Nanobody mutations at the surface of phnH

An isoleucine on a strand of phnH, a hydroalkoxylation enzyme from Penicillium, offers a binder both a hydrophobic side chain and a backbone open to hydrogen bonding. Here a nanobody covers it and its neighbors. All structures and binding effects described below are predicted by computation, and none is measured in a laboratory.

Target sequence: MKFTYLVSLAAFAVTALGSRPTPPNLEFLFSANLTKGPAYIYDQSDAQIKALQTLTGGIIAGPNFDGTVIGGTALSTRGADGTIRADAHYLIQTSDGANILVTESAAIPYVAVLFDTSSEKYNWLNNVTAWGTPPNLNEINFLEYWQIE

Starting nanobody: EVQLLESGGGEVQPGGSLRLSCAASGFTFSDYWMSWYRQAPGKQREWVSTIYNERNINYAESVKGRFTISRDNAKNTLYLQMSSLRAEDTAVYYCAKNSGKTFFEYMYRPPEYYWGQGTLVTVKP

In silico complex, binder last:
């Protein structure tokens, strides 16, 4: 029995823990009630369907900001296995007049979210990674977003 | 009961034209995504074209520029105008109704179809 193996196992355990981060906390950031406009199937085959969804409005509510969606688009692909991937961009205008670009990347129903704003009040969002999902999968116009800490 | 009745098939020479029709009943025709499929002998059924409205029309690569899908919602009728026909277009052509009607249902639900009886198109060698 070698002491070297015990030390090596402890080092491996520390390395494994270092490669598996502590689960993040999720703090509620905002909800969105999106208003959708026309949608288009712009490409279709036996292998996949590709669509563009316009966003024409919406209501943003949260503890740190509220506002409306000015507009945006979502691009989605449904594969033959029924999986759906989507990317979206939309602009939030806060009730106090700031502009926040939201960029979404989704494997439906889960959405990863990043922000881009020059607002001095809201530029802390530029360092936020958020996660979202509709609480009701039959009502995908309403989503809740959570800051990953 | 959903009914889909295809007509307009027949024999044609290569380079010829045919117009297929599909009379639909038993549902609100204008609400639904409608498609044409075809099946050659010994082959799997393959998608040809889909229409919802003038902004949502798609074609399989093999038929682009030669086939035109259209619909007349007042007559509950789906059409396929086929031109520049080739021997490989020989197949039974099926009218198909998707079970989903909204964009969300069409995009996010597994495809389920109601099928017509088919109409045979033969392009002579």
């Amino acid at each position: 029995m070698k002491f070297t193996y015990l030390v090596s196992l402890a080092a491996f355990a520390v390395t494994a823990l270092g490669s598996r981060p502590t689960p993040p906390n999720l703090e509620f950031l905002f909800s969105a009630n999106l208003t959708k406009g026309p949608a288009y199937i712009y490409d279709q085959s036996d292998a996949q369907i590709k669509a563009l969804q316009t966003l024409t409005g919406g209501i943003i509510a949260g503890p740190n900001f509220d506002g409306t969606v000015i507009g945006g688009t979502a691009l989605s692909t449904r594969g033959a296995d029924g999986t759906i991937r989507a990317d979206a961009h939309y602009l939030i205008q806060t009730s106090d007049g700031a502009n926040i670009l939201v960029t979404e990347s989704a494997a439906i129903p889960y959405v990863a979210v990043l922000f881009d704003t020059s607002s001095e009040k809201y530029n802390w969002l530029n360092n936020v990674t958020a996660w979202g999902t509709p609480p009701n999968l039959n009502e995908i116009n309403f989503l809740e977003y959570w800051q990953i800490e | 009961e959903v009914q889909l009745l295809e007509s307009g098939g027949g024999e044609v020479q290569p380079g010829g034209s045919l117009r297929l029709s599909c009379a639909a009943s038993g549902f609100t025709f204008s609400d639904y995504w409608m498609s044409w499929y075809r099946q050659a002998p010994g082959k799997q059924r393959e998608w040809v074209s889909t229409i919802y409205n003038e902004r949502n029309i798609n074609y399989a690569e093999s038929v682009k520029g030669r086939f035109t899908i259209s619909r007349d919602n007042a007559k509950n009728t789906l059409y396929l105008q086929m031109s520049s026909l080739r021997a490989e277009d020989t197949a039974v052509y099926y009218c198909a109704k998707n079970s989903g009607k909204t964009f969300f249902e069409y995009m996010y639900r597994p495809p389920e179809y109601y099928w017509g009886q088919g109409t045979l198109v033969t392009v002579k060698p």

Numbering is sequential along each chain, not by an antibody scheme. Every mutation is in the nanobody, and each variant is compared with the parent sequence, the best design so far.

Problem: What does F104E in CDR3 do?

Solution: The variant scores about level with the parent sequence, which is kept. Phe104 rests against target Ile140, whereas glutamate only grazes target Lys36 and Gln53. That hydrophobic contact appears dispensable.

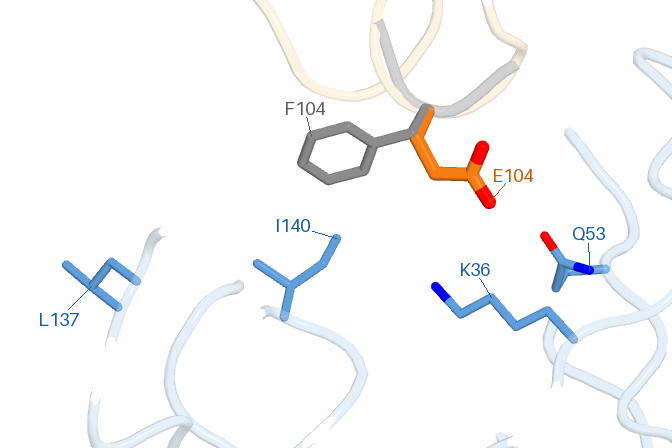
F104E is shown with the old side chain in gray, the new in orange, and target Lys36, Gln53, Leu137 and Ile140 in blue. Only one of the repeated predictions is pictured each time, with dashes for its possible hydrogen bonds; only those that persist from model to model count as bonds in the text.

Problem: How does N56H in CDR2 fare?

Solution: It brings a large predicted loss. Asn56 hydrogen bonds to the backbone of target Ala39 and Ile41 and lies against Tyr40. A bulkier imidazole may not reproduce that geometry, though the variant has no reliable modelled position in which to check.

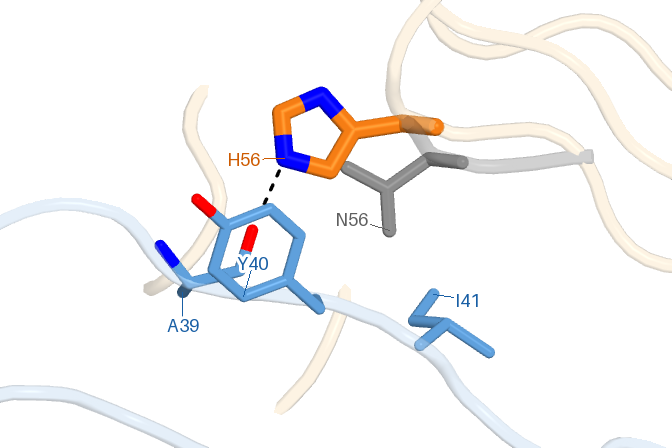
N56H is shown near target Ala39, Tyr40 and Ile41.

Problem: What follows from R55L in CDR2 with Y106L in CDR3?

Solution: The pair is expected to hurt badly. Arg55 contacts target Tyr40, while Tyr106 sits against target Ile41 and Ile49, hydrogen bonding to Gln44 and, through its backbone, to Arg78. Leucine lacks tyrosine's ring and hydroxyl, but the new contacts are uncertain and either mutation could be responsible.

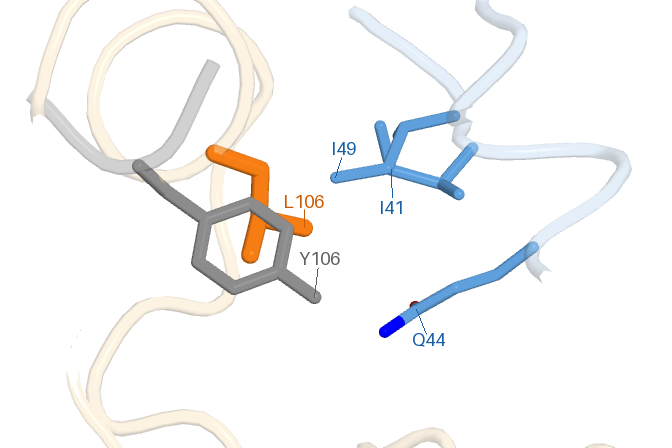
Y106L appears beside target Ile41, Gln44 and Ile49.

Problem: How do T50H and N58F, both in CDR2, compare?

Solution: Together they score far below the parent sequence. Thr50 only brushes target Gln44, while Asn58 contacts Gln44 and Ile41 and hydrogen bonds to the Ile41 backbone. Phenylalanine's side chain cannot form that bond, and two new rings may crowd the area. No dependable complex emerges.

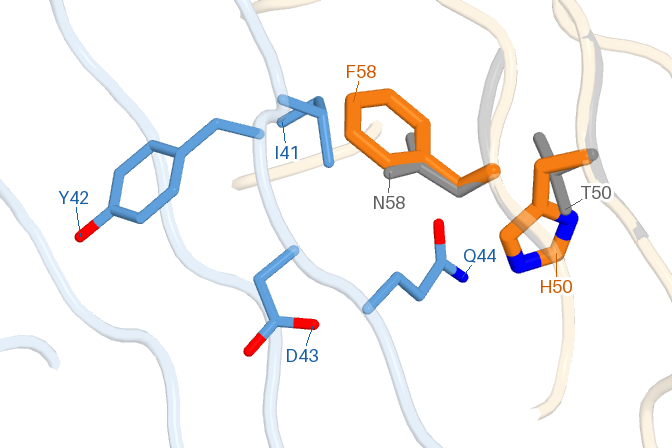
N58F and T50H are overlaid on the earlier pose, near target Ile41, Tyr42, Asp43 and Gln44.

Problem: What about N58P in CDR2 with Y106W in CDR3?

Solution: A large loss is predicted, with the nanobody's placement unresolved. Proline removes the amide side chain beside target Ile41 and constrains the backbone. Tryptophan may be too broad for tyrosine's place between target Ile41, Gln44 and Ile49. This variant cannot separate the two effects.

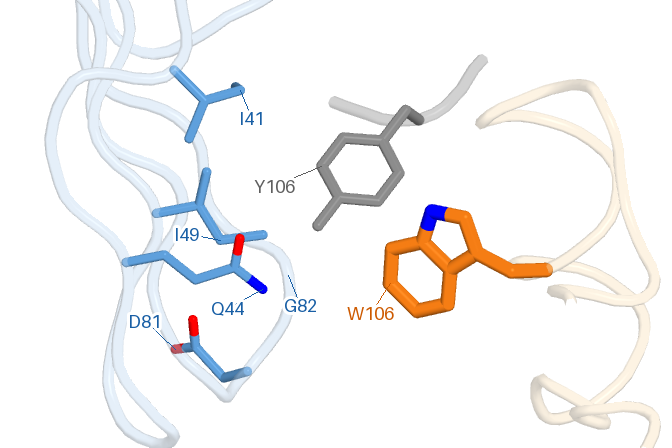
Y106W is overlaid on the earlier pose, with target Ile41, Gln44, Ile49, Asp81 and Gly82.

Problem: What happens when CDR3 takes Y106F and R109Y?

Solution: The variant scores far below the parent sequence. Phenylalanine lacks the hydroxyl with which Tyr106 bonds to target Gln44. Arg109 hydrogen bonds to target Asn138 and, through its backbone, to Arg78. Losing either side chain's polar contact could matter, although the new arrangement is too uncertain to tell.

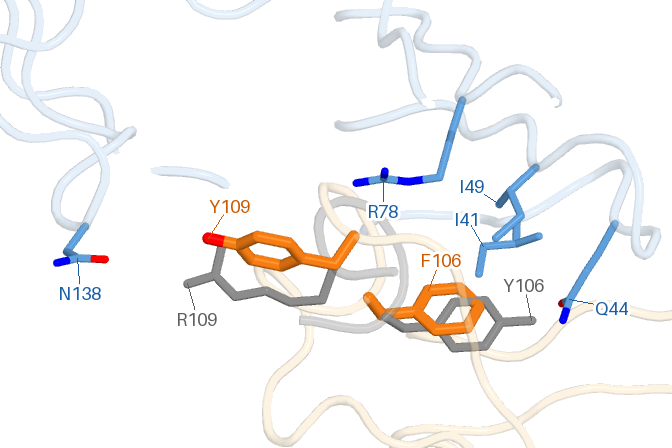
Y106F and R109Y are shown with target Ile41, Gln44, Ile49, Arg78 and Asn138.

Problem: How does R55K in CDR2 with F103W in CDR3 fare?

Solution: The predicted loss is large, and the binding position is unclear. Lysine keeps the charge of Arg55 but lacks its flat guanidinium group for resting on target Tyr40. Phe103 fits against target Ala39, Ile41 and Ala51, where tryptophan may be too big. Either mutation could account for the result.

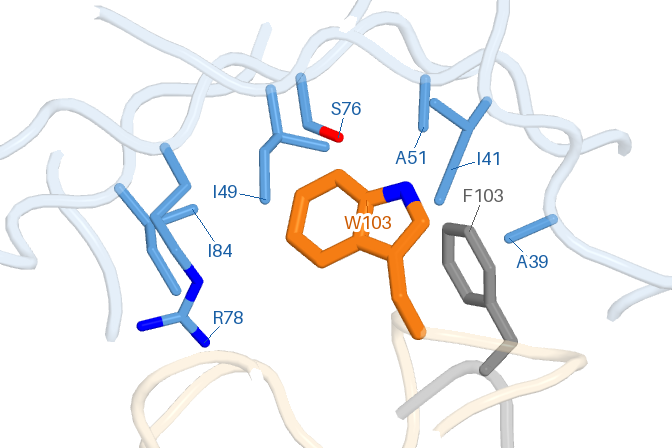
F103W is shown among target Ala39, Ile41, Ile49, Ala51, Ser76, Arg78 and Ile84.

Problem: What is the effect of T50S in CDR2 with F104Y in CDR3?

Solution: These mutations are expected to hurt greatly, and no trustworthy pose results. Thr50, in light contact with target Gln44, loses a methyl group, while Phe104, against target Ile140, gains a hydroxyl. The contacts do not explain so large an effect, especially as glutamate is tolerated at 104.

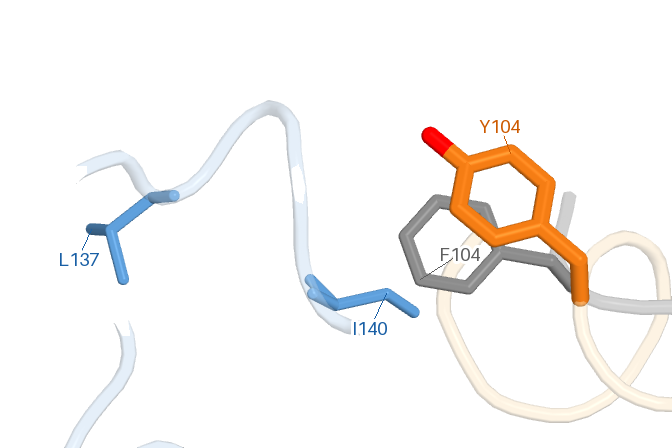
F104Y appears beside target Leu137 and Ile140.

Problem: What does G100A in CDR3 do?

Solution: It gives a large predicted gain and joins the parent sequence, until now unchanged. Neither glycine nor alanine here makes steady contact with the target, so contacts do not explain the result. Alanine allows fewer backbone conformations and may help hold the loop in shape.

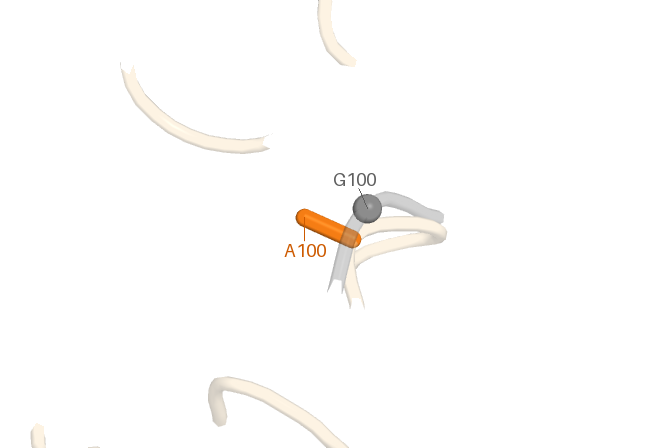
G100A is shown, with no target residue near enough to draw.

Problem: How does Y59T in CDR2 with Y106F in CDR3 compare?

Solution: It scores far below the new parent sequence and cannot be placed reliably. Tyr59 only skims target Gln44, whereas Tyr106 hydrogen bonds to it. The missing hydroxyl at 106 is a plausible cause in both Y106F variants, but neither isolates it.

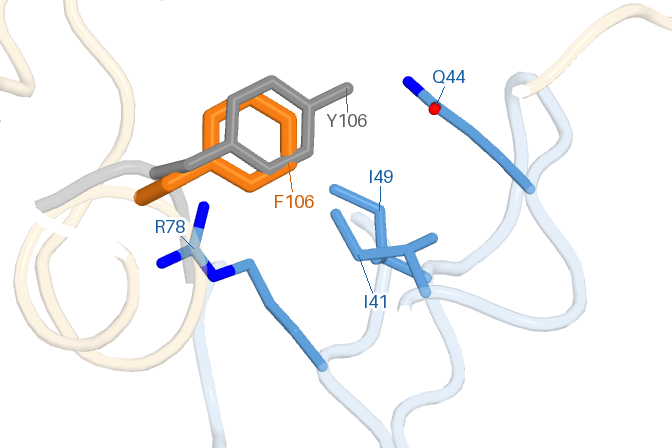
Y106F is shown with target Ile41, Gln44, Ile49 and Arg78.

Problem: What does Y106W do alone?

Solution: It is expected to hurt severely. Tyrosine pairs a ring against target Ile41 and Ile49 with a hydroxyl reaching Gln44. Tryptophan leaves the complex ill defined, suggesting that an aromatic ring is not enough without suitable size and polar geometry.

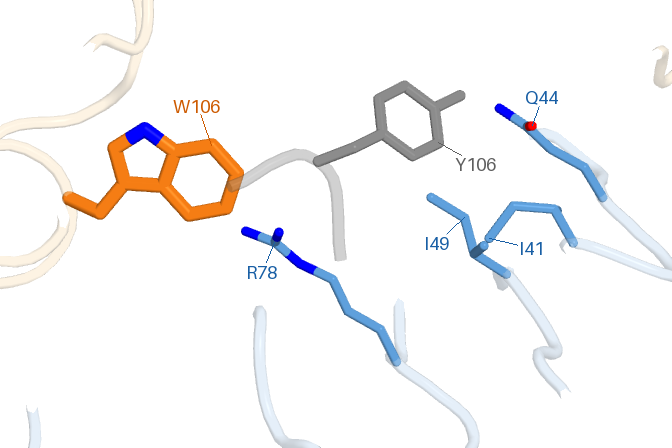
Y106W is overlaid on the earlier pose, near target Ile41, Gln44, Ile49 and Arg78.

Problem: What follows from N56V in CDR2?

Solution: The result is a large predicted loss, with no settled pose. Valine's side chain cannot replace asparagine's hydrogen bonds to the backbone of target Ala39 and Ile41. Since histidine also fares poorly, this position seems to suit a compact amide.

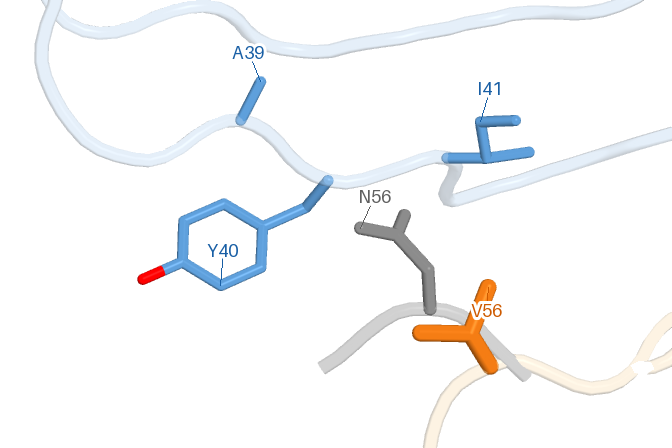
N56V appears beside target Ala39, Tyr40 and Ile41.

Problem: What happens when CDR3 takes F103Q and P111Q?

Solution: The pair is expected to help, and both mutations enter the parent sequence. Gln103 keeps phenylalanine's contacts with target Tyr40 and Ile41, gives up Ala39 and Ala51, and adds a hydrogen bond to the Ile41 backbone. Pro111 grazes target Arg78, and Gln111 is similarly peripheral near Ile49 and Arg78.

Elsewhere, binder Trp47, Phe104 and Tyr106 gain packing against target Asp46, Ala39 and Gln44, respectively. Binder Arg55 and Asn56 leave target Tyr40, and Asn56 loses its bond to Ala39. The new backbone bond may account for the gain, but neither mutation can be credited alone.

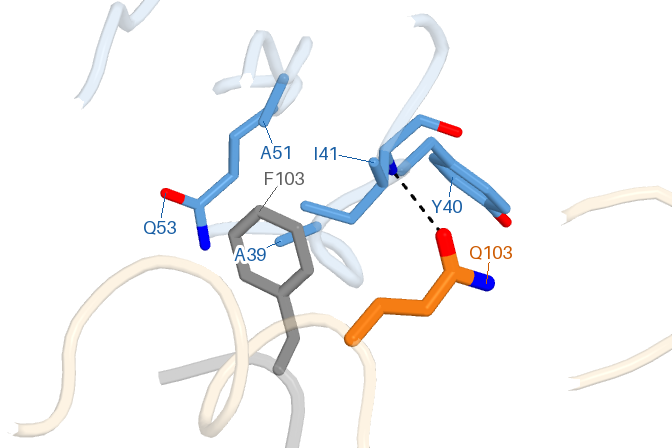
F103Q is shown with target Ala39, Tyr40, Ile41, Ala51 and Gln53.

Problem: What about N58T in CDR2 with Y108E in CDR3?

Solution: This variant scores far below the parent sequence. There, Asn58 lies against target Gln44, while Tyr108 hydrogen bonds to target Ser76 and nestles against it and target Ile84 and Ile108. A charge beside those isoleucines could be costly, though threonine may contribute and the new contacts are uncertain.

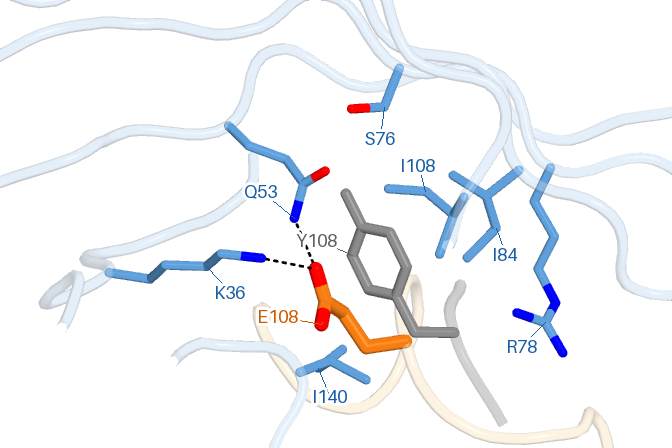
Y108E is shown among target residues including Ser76, Arg78, Ile84 and Ile108.

Problem: How do Y106L and Q111P in CDR3 fare?

Solution: They bring a large predicted loss and no convincing complex. Leucine cannot keep the hydrogen bond from Tyr106 to target Gln44. Proline restores the original residue at the fringe of the interface, making Y106L the likelier cause, though it is not isolated.

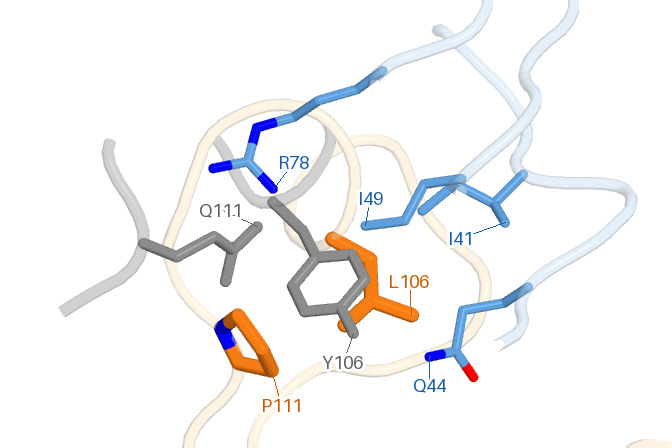
Y106L and Q111P appear with target Ile41, Gln44, Ile49 and Arg78.

Problem: What is the effect of Y106H with Y108F in CDR3?

Solution: The combination is expected to hurt greatly. Histidine may be too short to reach target Gln44, and phenylalanine lacks the hydroxyl for bonding to target Ser76. With the pose undetermined, either explanation remains possible.

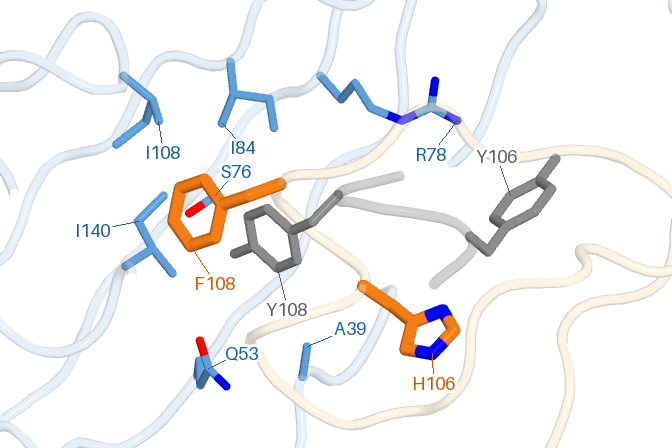
Y108F and Y106H are shown with target residues including Ser76, Arg78, Ile84 and Ile108.

The best design carries G100A, F103Q and P111Q. It scores far above the start, and its interface is predicted with moderate confidence.

Final nanobody: EVQLLESGGGEVQPGGSLRLSCAASGFTFSDYWMSWYRQAPGKQREWVSTIYNERNINYAESVKGRFTISRDNAKNTLYLQMSSLRAEDTAVYYCAKNSAKTQFEYMYRPQEYYWGQGTLVTVKP

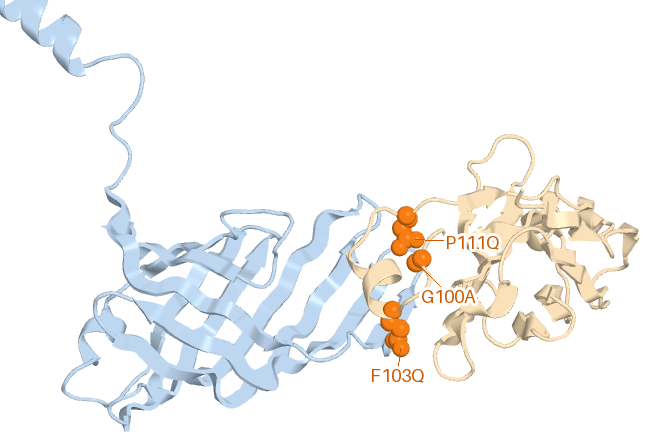
The final complex shows the target in pale blue, the nanobody in pale orange, and side chains that differ from the start as orange spheres.

The predictions favor a binder that covers target Ile41 and Ile49 while satisfying nearby polar groups. Binder Trp33, Tyr106 and Met107 supply that cover, with Tyr106 also bonding to target Gln44. Amides at binder positions 56 and 103 meet the Ile41 backbone, and Tyr108 combines a bond to target Ser76 with hydrophobic packing. Binder Trp47 and Asn58 rest on target Gln44, and the backbones of Met107 and Arg109 engage target Arg78.

They also favor alanine over glycine at binder position 100, and glutamines at 103 and 111 as a pair. They argue against histidine or valine at 56 and tryptophan at 106. Other replacements of Tyr106, and those of Thr50, Arg55, Asn58, Tyr108 and Arg109, look risky as well, although that evidence comes only from paired mutations.